Target, a MarR family transcriptional regulator from Sulfolobaceae: MINMLKQKRYLLFSPEGEILIFLYKNPGFHNIDEISESTRIPRSTISQKIPELQIYELIEVEQREEKRGKLTKTITYVKLSDKGKEFVKNKLKEL

Starting antibody Fv, numbered sequentially along each chain: VH: QVQLVQSGAEVKKPGASVKVSCKVSGYTNGLYILHWVRQAPGKGLEWMGGFFLGLDIPIYAQKFQGRVTMTEDTSTDTAYMELSSLRSEDTAVYYCATQNVRSRSLAAFDPWGQGTLVTVSS VL: QSVVTQPPSVSAAPGQKVTISCSGSSSNIGADDVSWYQQLPGTAPKLLIYDNNKRASGIPDRFSGSKSGTSATLGITGLQTGDEADYYCGTWDDSIKDRVFGGGTKLTVL

In silico complex, binder last:
């Protein structure tokens, strides 16, 4: 019953897919706020997907120390990996 | 509303190249493929390929692999289709058309540009 | 050598109904959605029907589409002289990995 067209469209309509496409369009490292603002995905949803995307080696994650007022905060930055670039490109070409 | 405005008609000799432009305006949020479709005089529509706007990902129809290059200048919102090694059978009207792949009309090309006549005379 | 075929022409009188067929295979119409385009003389194609049976914005309900198996059909009722045009079906073919159009059907309203 389920056909390959449904799997083919998964990247287009999932939070994971929107995160990956954003990172493809915007190379380099981005923090969760930047991703949330551009994709309109809630920060909490993005945070939930980062471990899954990292386990599949689709993204690279860095923790950076940044000063915010009087406090030092650890800020999560992500970018699309080379494997992630190929994954997104191949999935888009299946459309 | 998306609007597509193409460059003017061209006359070329066999063996030359042509580069047709398609200026895109009225974008909404979405993921768009800009398609190129040609129509020889008195003939039907022939898909040449597409280009994911903003992602720099071309998709070329098998027939045109190696002769066609599809690009975009994001600073001017203008897409380009370049066809090389022109032959008389490449005489056609060349259309650009968009598809919003995140809309429910995945298979639909809407809107279309006005067309660009390319004449290859031997 | 289109992988989907259409009759070259159809005709009917004003006020009548006509259907235009688009015949394909399991690698195209049998597996993917069909769209229909109207091309009035001297103009660019215009989308009529998408997703097999849905009308594009501004298209009157006398235009309809359907799909069964490996064939699709465009129906036009209440024919008007302004409906004289070329009509194309379009779809994806998974065997050749290309977007494909039918050869086109010229509608004459007599």
């Amino acid at each position: 019953m389920i056909n390959m067209l449904k799997q083919k469209r998964y990247l287009l309509f999932s939070p994971e897919g929107e995160i990956l496409i954003f990172l493809y369009k915007n190379p380099g490292f981005h923090n969760i706020d930047e991703i949330s603002e551009s994709t309109r995905i809630p920060r909490s949803t993005i945070s939930q997907k980062i471990p899954e995307l990292q386990i599949y080696e689709l993204i690279e994650v860095e923790q950076r120390e940044e000063k915010r007022g009087k406090l030092t905060k650890t800020i999560t930055y992500v970018k699309l990996s080379d494997k992630g670039k190929e994954f997104v490109k191949n999935k888009l070409k299946e459309l | 509303q998306v609007q597509l405005v193409q460059s003017g008609a061209e006359v070329k000799k066999p063996g030359a190249s042509v580069k047709v432009s398609c200026k895109v305006s009225g974008y909404t949020n979405g993921l768009y493929i800009l398609h190129w479709v040609r129509q020889a005089p008195g003939k039907g529509l022939e898909w040449m390929g597409g280009f994911f706007l903003g992602l720099d990902i071309p998709i070329y129809a098998q027939k045109f692999q190696g002769r066609v290059t599809m690009t975009e200048d994001t600073s001017t919102d203008t897409a380009y289709m370049e066809l090389s090694s022109l032959r008389s059978e490449d005489t056609a009207v060349y259309y650009c058309a968009t598809q919003n792949v995140r809309s429910r009309s995945l298979a639909a090309f809407d809107p279309w540009g006005q067309g660009t006549l390319v004449t290859v005379s031997s | 050598q289109s992988v989907v075929t259409q009759p070259p022409s159809v005709s009917a009188a004003p006020g009548q109904k006509v259907t235009i067929s688009c015949s394909g295979s399991s690698s195209n119409i049998g597996a993917d959605d069909v769209s229909w385009y109207q091309q009035l003389p001297g103009t660019a194609p215009k989308l009529l029907i998408y997703d097999n049976n849905k009308r594009a914005s501004g298209i009157p309900d006398r235009f309809s589409g359907s799909k069964s198996g490996t064939s699709a059909t465009l129906g036009i009722t209440g024919l008007q002289t302004g409906d004289e045009a070329d009509y194309y079906c379009g779809t994806w073919d998974d065997s050749i990995k290309d977007r494909v159009f039918g050869g086109g059907t010229k509608l004459t309203v007599l």

Every structure here, and every gain, loss or tie, is computed rather than measured.

## Variant 1: VL 92

Problem: VL Trp92, in CDR-L3, only grazes the target's Lys8. Is the Trp92Tyr variant predicted to be the better binder?

Solution: Yes, predicted better, and it becomes the working design. Tyr92 hydrogen-bonds to the backbone of target Glu94 and rests against Leu95, while VL Asp94 gains a salt bridge to Lys8. The smaller, hydroxyl-tipped ring probably fits the target's C-terminal end better.

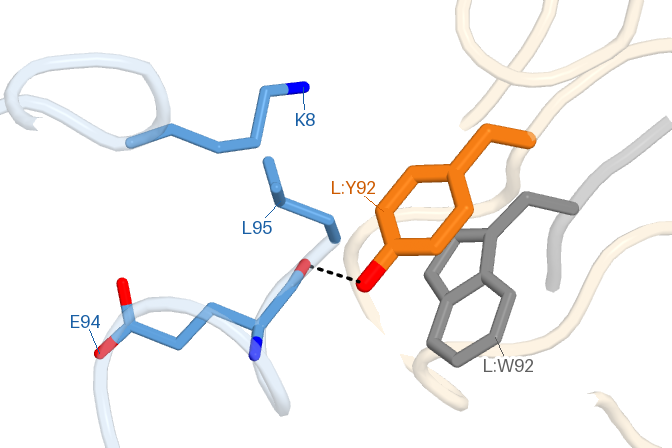
VL Trp92Tyr near target Lys8, Glu94 and Leu95, with the old side chain gray, the new one orange and the target blue. Dashes in these pictures mark polar contacts in a single prediction; the discussion ignores those that don't recur across predictions.

## Variant 2: VL 96

Problem: VL Ile96, in CDR-L3, makes no lasting target contact. What happens to binding with Ile96Leu?

Solution: Binding probably stays level, so Ile96 remains. Leucine also stays clear of the target, where reshaping a hydrophobic side chain presumably matters little.

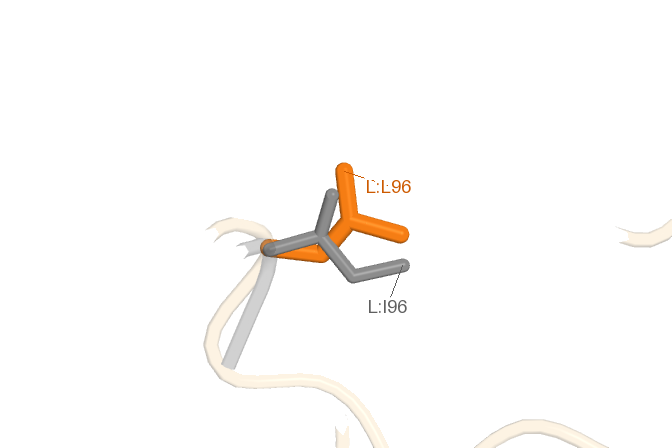
VL Ile96Leu, with no target residue close enough to draw.

## Variant 3: VH 57 and 101

Problem: VH Ile57, in CDR-H2, lies against target Tyr24, Lys89, Leu92 and Lys93. VH Val101, in CDR-H3, touches Leu12. Does Ile57Val with Val101Met outperform the working design?

Solution: Yes, it is predicted to, and both mutations carry forward. Val57 gives up only Lys89, Met101 spans Leu12 and Leu95, and VH Leu55 gains contact with Leu92. Methionine's flexible reach plausibly suits these leucines, though neither mutation is tested alone.

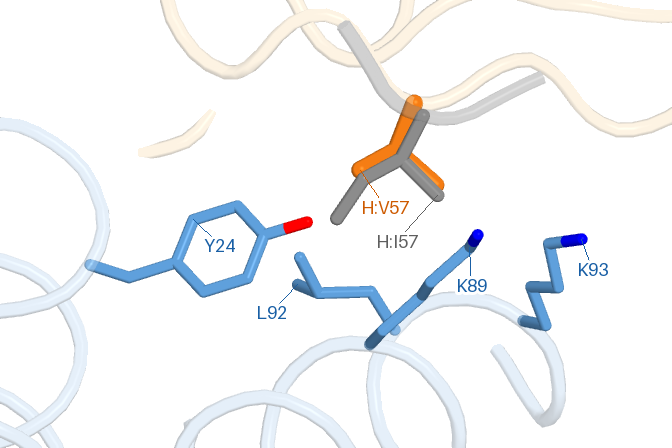
VH Ile57Val beside target Tyr24, Lys89, Leu92 and Lys93.

## Variant 4: VH 106

Problem: VH Leu106, in CDR-H3, leans on target Arg9. Is Leu106Val predicted to bind better?

Solution: No, predicted comparable, and Leu106 stays. The shorter valine loses Arg9, suggesting that this contact contributes little.

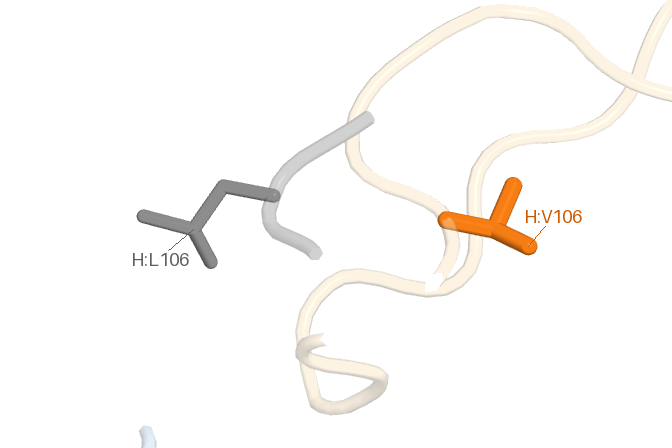
VH Leu106Val, with the old binder laid onto the new pose and no target residue in range.

## Variant 5: VL 54

Problem: VL Lys54, in CDR-L2, has no stable target contact. How does binding respond to Lys54Glu?

Solution: It probably holds level, and the mutation is set aside. Glu54 finds no partner either, so the charge reversal seems too remote to matter.

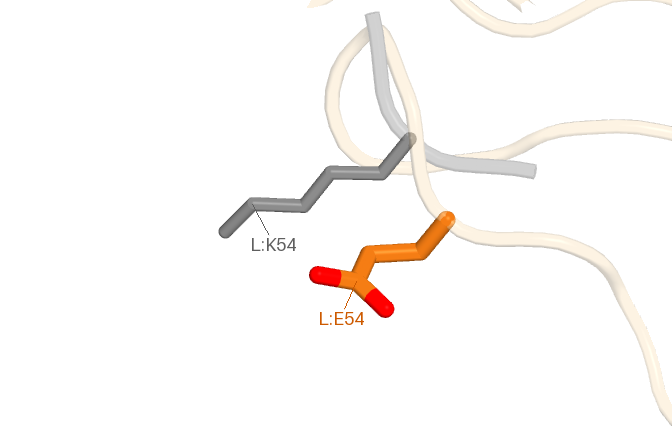
VL Lys54Glu, with no target residue nearby to show.

## Variant 6: VH 52, 57 and 102, VL 92

Problem: In CDR-H2, VH Phe52 contacts target Leu92 and Leu95, and Val57 contacts Tyr24, Leu92 and Lys93. In CDR-H3, Arg102 hydrogen-bonds to Leu12's backbone and lies against Leu12 and Glu18. VL Tyr92 now only brushes Lys8 and Glu94. Do VH Phe52Tyr, Val57Ile and Arg102Ile with VL Tyr92Val outperform the working design?

Solution: No, the variant is predicted to underperform and is dropped. Tyr52 hydrogen-bonds to Leu92's backbone but loses Leu95, and Ile57 regains Lys89. Ile102 merely skims Leu12, Val92 skims Lys8, and VH Leu55 loses Leu92. The lost contacts probably outweigh the new ones, though no single mutation can be blamed.

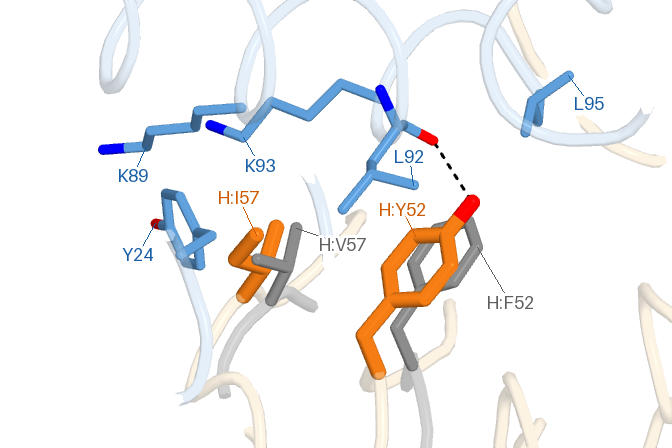
VH Val57Ile and Phe52Tyr among target Tyr24, Lys89, Leu92, Lys93 and Leu95.

## Variant 7: VL 98

Problem: VL Asp98, in CDR-L3, does not consistently reach the target. Is Asp98Glu the better predicted binder?

Solution: No, predicted comparable, so Asp98 stays. The longer acid still finds no partner. VL Tyr92 settles against Leu95, without evident benefit.

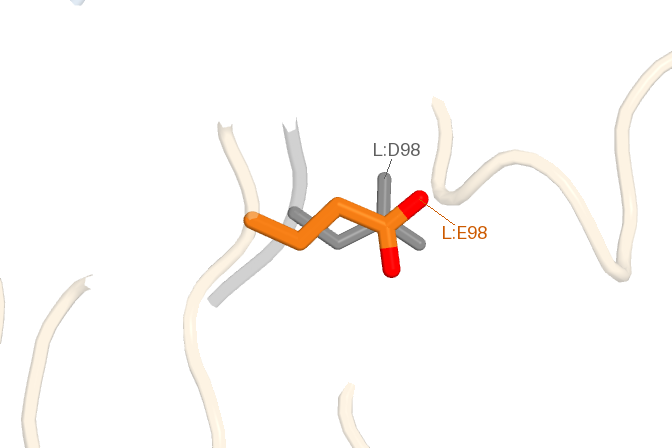
VL Asp98Glu, with no target residue within drawing distance.

## Variant 8: VH 31 and 102

Problem: VH Leu31, in CDR-H1, touches target Leu92, while VH Arg102 engages Leu12 and Glu18. What happens to binding with Leu31Gly and Arg102Asp?

Solution: Binding probably deteriorates sharply, and neither is kept. The binder cannot be placed reliably, so new contacts are unknown. Glycine removes a hydrophobic side chain and aspartate would bring negative charge near Glu18; either could hurt.

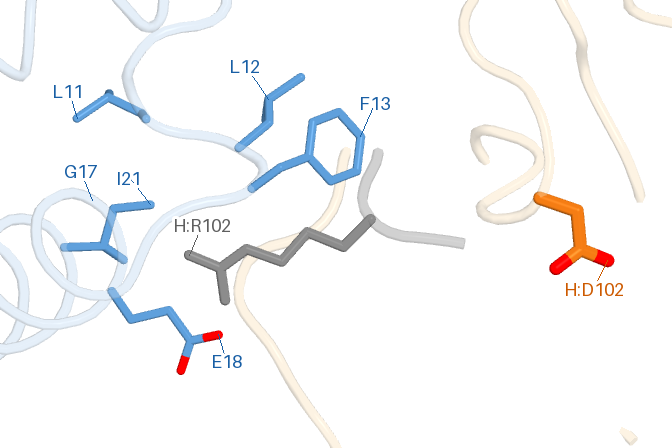
VH Arg102Asp, laid onto the earlier design's pose, near target Leu12, Phe13, Glu18 and Ile21.

## Variant 9: VH 31, VL 99

Problem: VH Leu31 touches target Leu92, and VL Arg99, in CDR-L3, hydrogen-bonds to Leu95's backbone. Does VH Leu31Ile with VL Arg99Lys beat the working design?

Solution: No, it is predicted to fall far behind and is discarded. Ile31 contacts Ile21 instead, Lys99 loses the hydrogen bond, and VL Asp94 loses its bridge to Lys8. Both swaps preserve chemical class, so leucine's shape, arginine's guanidinium group or both may matter.

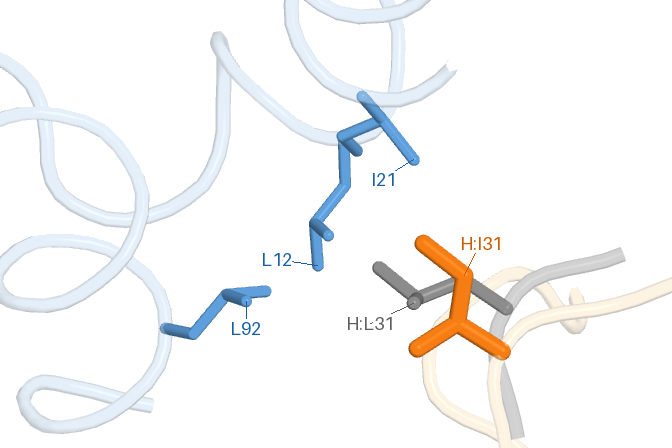
VH Leu31Ile beside target Leu12, Ile21 and Leu92.

## Variant 10: VH 31, 54 and 59, VL 99

Problem: VH Leu31 meets target Leu92, and VL Arg99 bonds to Leu95's backbone. In CDR-H2, Gly54 grazes Lys25 and Ile59 rests on Lys93. Are VH Leu31Glu, Gly54Leu and Ile59Val with VL Arg99Phe predicted to bind better?

Solution: No, predicted far worse, and none is retained. No trustworthy pose emerges. Possible causes include a charge among hydrophobic residues at 31, crowding at 54, and phenylalanine's inability to replace arginine's hydrogen bond.

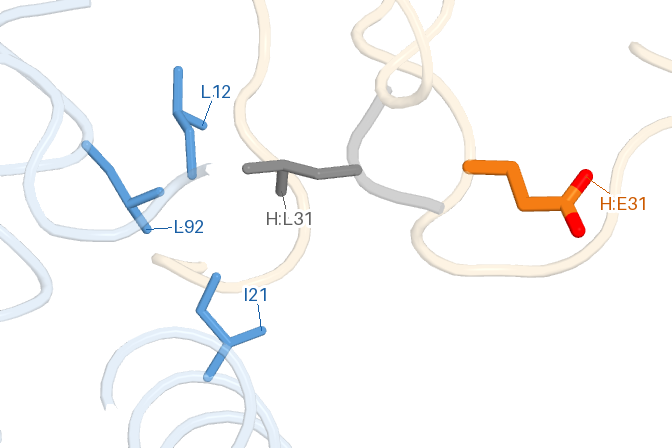
VH Leu31Glu, laid onto the earlier design's pose, near target Leu12, Ile21 and Leu92.

## Variant 11: VH 52 and 59, VL 94 and 99

Problem: VH Phe52 contacts target Leu92 and Leu95, and VH Ile59 contacts Lys93. In CDR-L3, Asp94 pairs with Lys8 and Arg99 with Leu95's backbone. What do VH Phe52Tyr and Ile59Gln with VL Asp94Tyr and Arg99Ile do to binding?

Solution: It probably weakens greatly, and the working design stands. The pose is too uncertain to read. Tyrosine cannot form Asp94's salt bridge, nor isoleucine Arg99's hydrogen bond, but the VH mutations may contribute too.

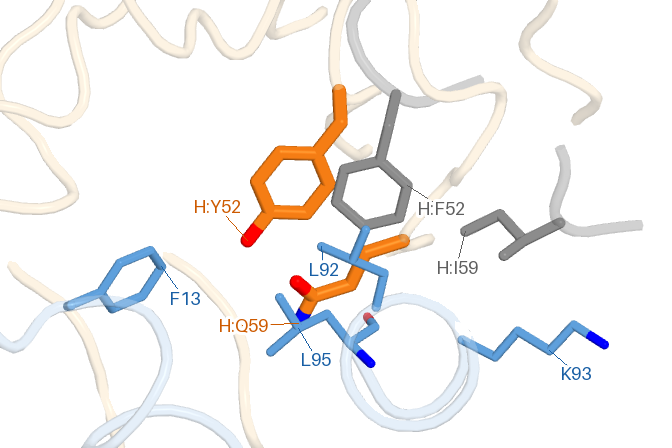
VH Phe52Tyr and Ile59Gln near target Phe13, Leu92, Lys93 and Leu95.

## Variant 12: VH 58 and 106

Problem: VH Pro58, in CDR-H2, brushes target Lys93, and VH Leu106 leans on Arg9. Does Pro58Tyr with Leu106Val outperform the working design?

Solution: No, it is predicted to underperform and is not adopted. Tyr58 still only brushes Lys93, Val106 loses Arg9, and VL Asp94 loses Lys8. Since Leu106Val alone is neutral, suspicion falls on Pro58Tyr, perhaps because proline holds the loop in shape.

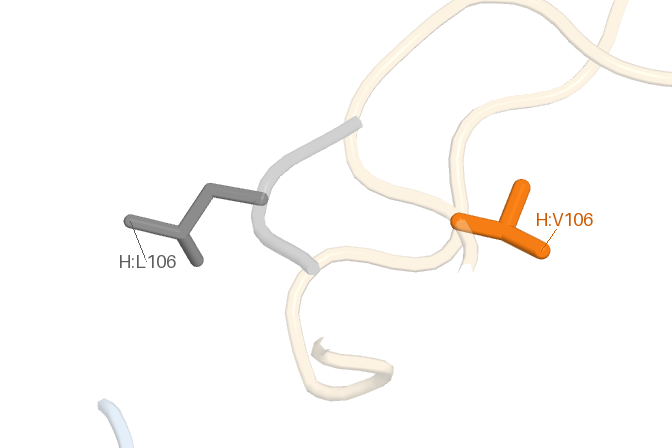
VH Leu106Val, with the old binder overlaid on the new pose and no target residue close enough to show.

## Variant 13: VH 57, VL 32

Problem: VH Val57 touches target Tyr24, Leu92 and Lys93. VL Asp32, in CDR-L1, grazes Lys8. Is VH Val57Leu with VL Asp32Pro predicted to bind better?

Solution: No, predicted worse, so both are dropped. The pose shifts: Leu57 trades Tyr24 for Lys89, Pro32 skims Arg9, VL Asp94 switches from Lys8 to Arg9, and VH Met101 loses Leu12 and Leu95. Extra bulk at 57 or a rigid, uncharged residue at 32 could be responsible.

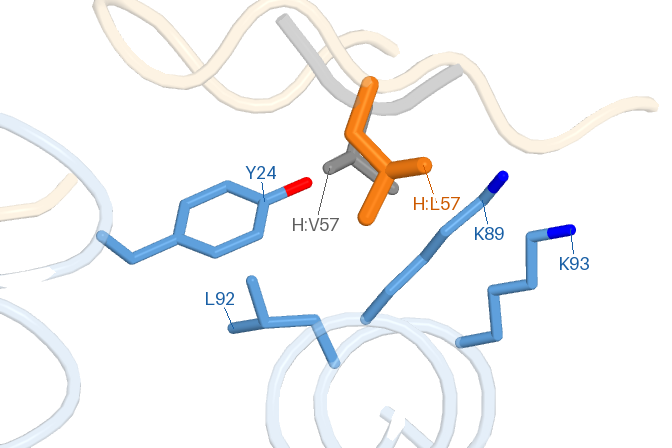
VH Val57Leu beside target Tyr24, Lys89, Leu92 and Lys93.

## Variant 14: VH 52 and 103

Problem: VH Phe52 lies against target Leu92 and Leu95, and Ser103, in CDR-H3, lightly touches Phe13. What happens to binding with Phe52Ile and Ser103Gly?

Solution: It probably drops steeply, and neither carries forward. Ile52 keeps only Leu92, and Gly103 has no lasting contact. Elsewhere in VH, Ile59 moves from Lys93 to Leu95, Met101 gains Phe13, and Val57 loses Tyr24. Isoleucine may cover the leucines poorly, or glycine may loosen CDR-H3.

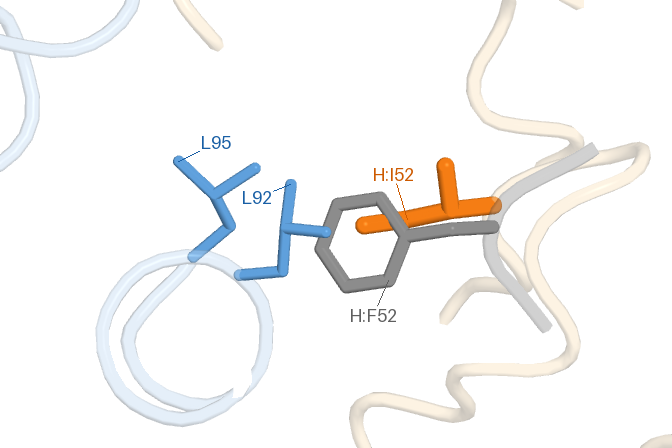
VH Phe52Ile next to target Leu92 and Leu95.

## Variant 15: VH 30 and 108, VL 32 and 54

Problem: VL Asp32 grazes target Lys8, while VH Gly30 (CDR-H1), VH Ala108 (CDR-H3) and VL Lys54 make no stable contact. Do VH Gly30Asp and Ala108Arg with VL Asp32Glu and Lys54Glu outperform the working design?

Solution: Yes, they are predicted to, and all are kept. Glu32 forms salt bridges with Lys8 and Arg9, and VH Leu106 and VL Tyr92 gain contact with Leu95. The other new residues stay off the target. Glutamate's extra reach at 32 is a plausible explanation, but it is not tested alone.

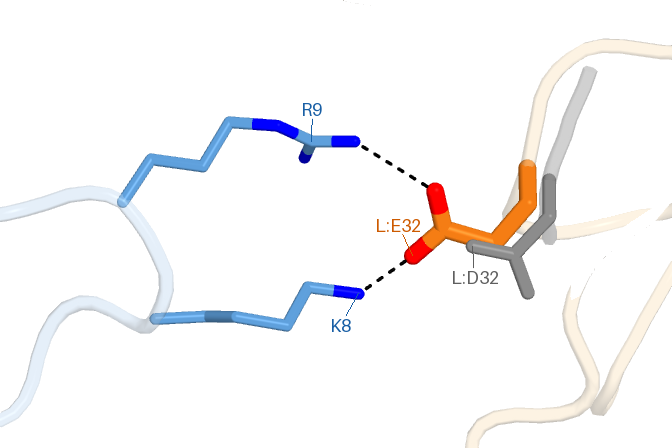
VL Asp32Glu with target Lys8 and Arg9.

## The final design

Variant 15 is the overall best, predicted to bind far better than the start, with a confidently modelled interface.

Final sequence: VH: QVQLVQSGAEVKKPGASVKVSCKVSGYTNDLYILHWVRQAPGKGLEWMGGFFLGLDVPIYAQKFQGRVTMTEDTSTDTAYMELSSLRSEDTAVYYCATQNMRSRSLARFDPWGQGTLVTVSS VL: QSVVTQPPSVSAAPGQKVTISCSGSSSNIGAEDVSWYQQLPGTAPKLLIYDNNERASGIPDRFSGSKSGTSATLGITGLQTGDEADYYCGTYDDSIKDRVFGGGTKLTVL

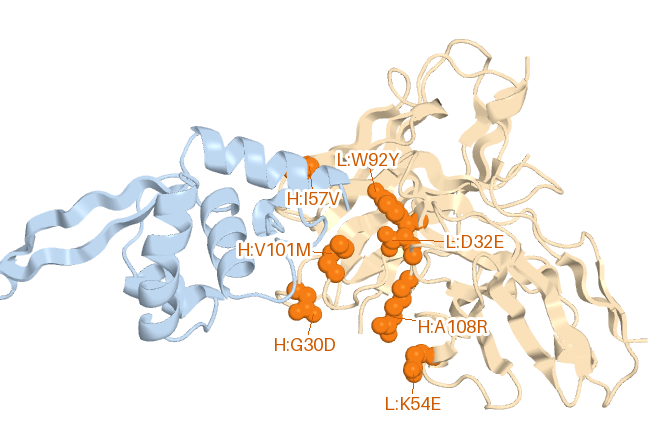
The final complex, target pale blue and binder pale orange, with side chains that differ from the start as orange spheres.

## What the target wants

The predictions favor hydrophobic cover for target Leu12, Ile21, Tyr24, Leu92 and Leu95, and for the stalk of Lys93. VH supplies it through aromatic Phe52, aliphatic Leu55 and Ile59, compact Val57 and flexible Met101.

At the target's C-terminal end, they favor backbone hydrogen bonds, from VL Tyr92 to Glu94 and from VL Arg99 to Leu95. Target Lys8 and Arg9 suit acids that can reach them, here VL Glu32 and Asp94. In the final model, VH Arg104 also bonds through backbone to Arg9 and rests on Phe13.

The predictions argue against replacing VH Leu31, Phe52, Pro58 or Arg102, or VL Arg99, although that evidence comes entirely from combined mutations. Lone swaps at positions out of the target's reach offer no predicted gain.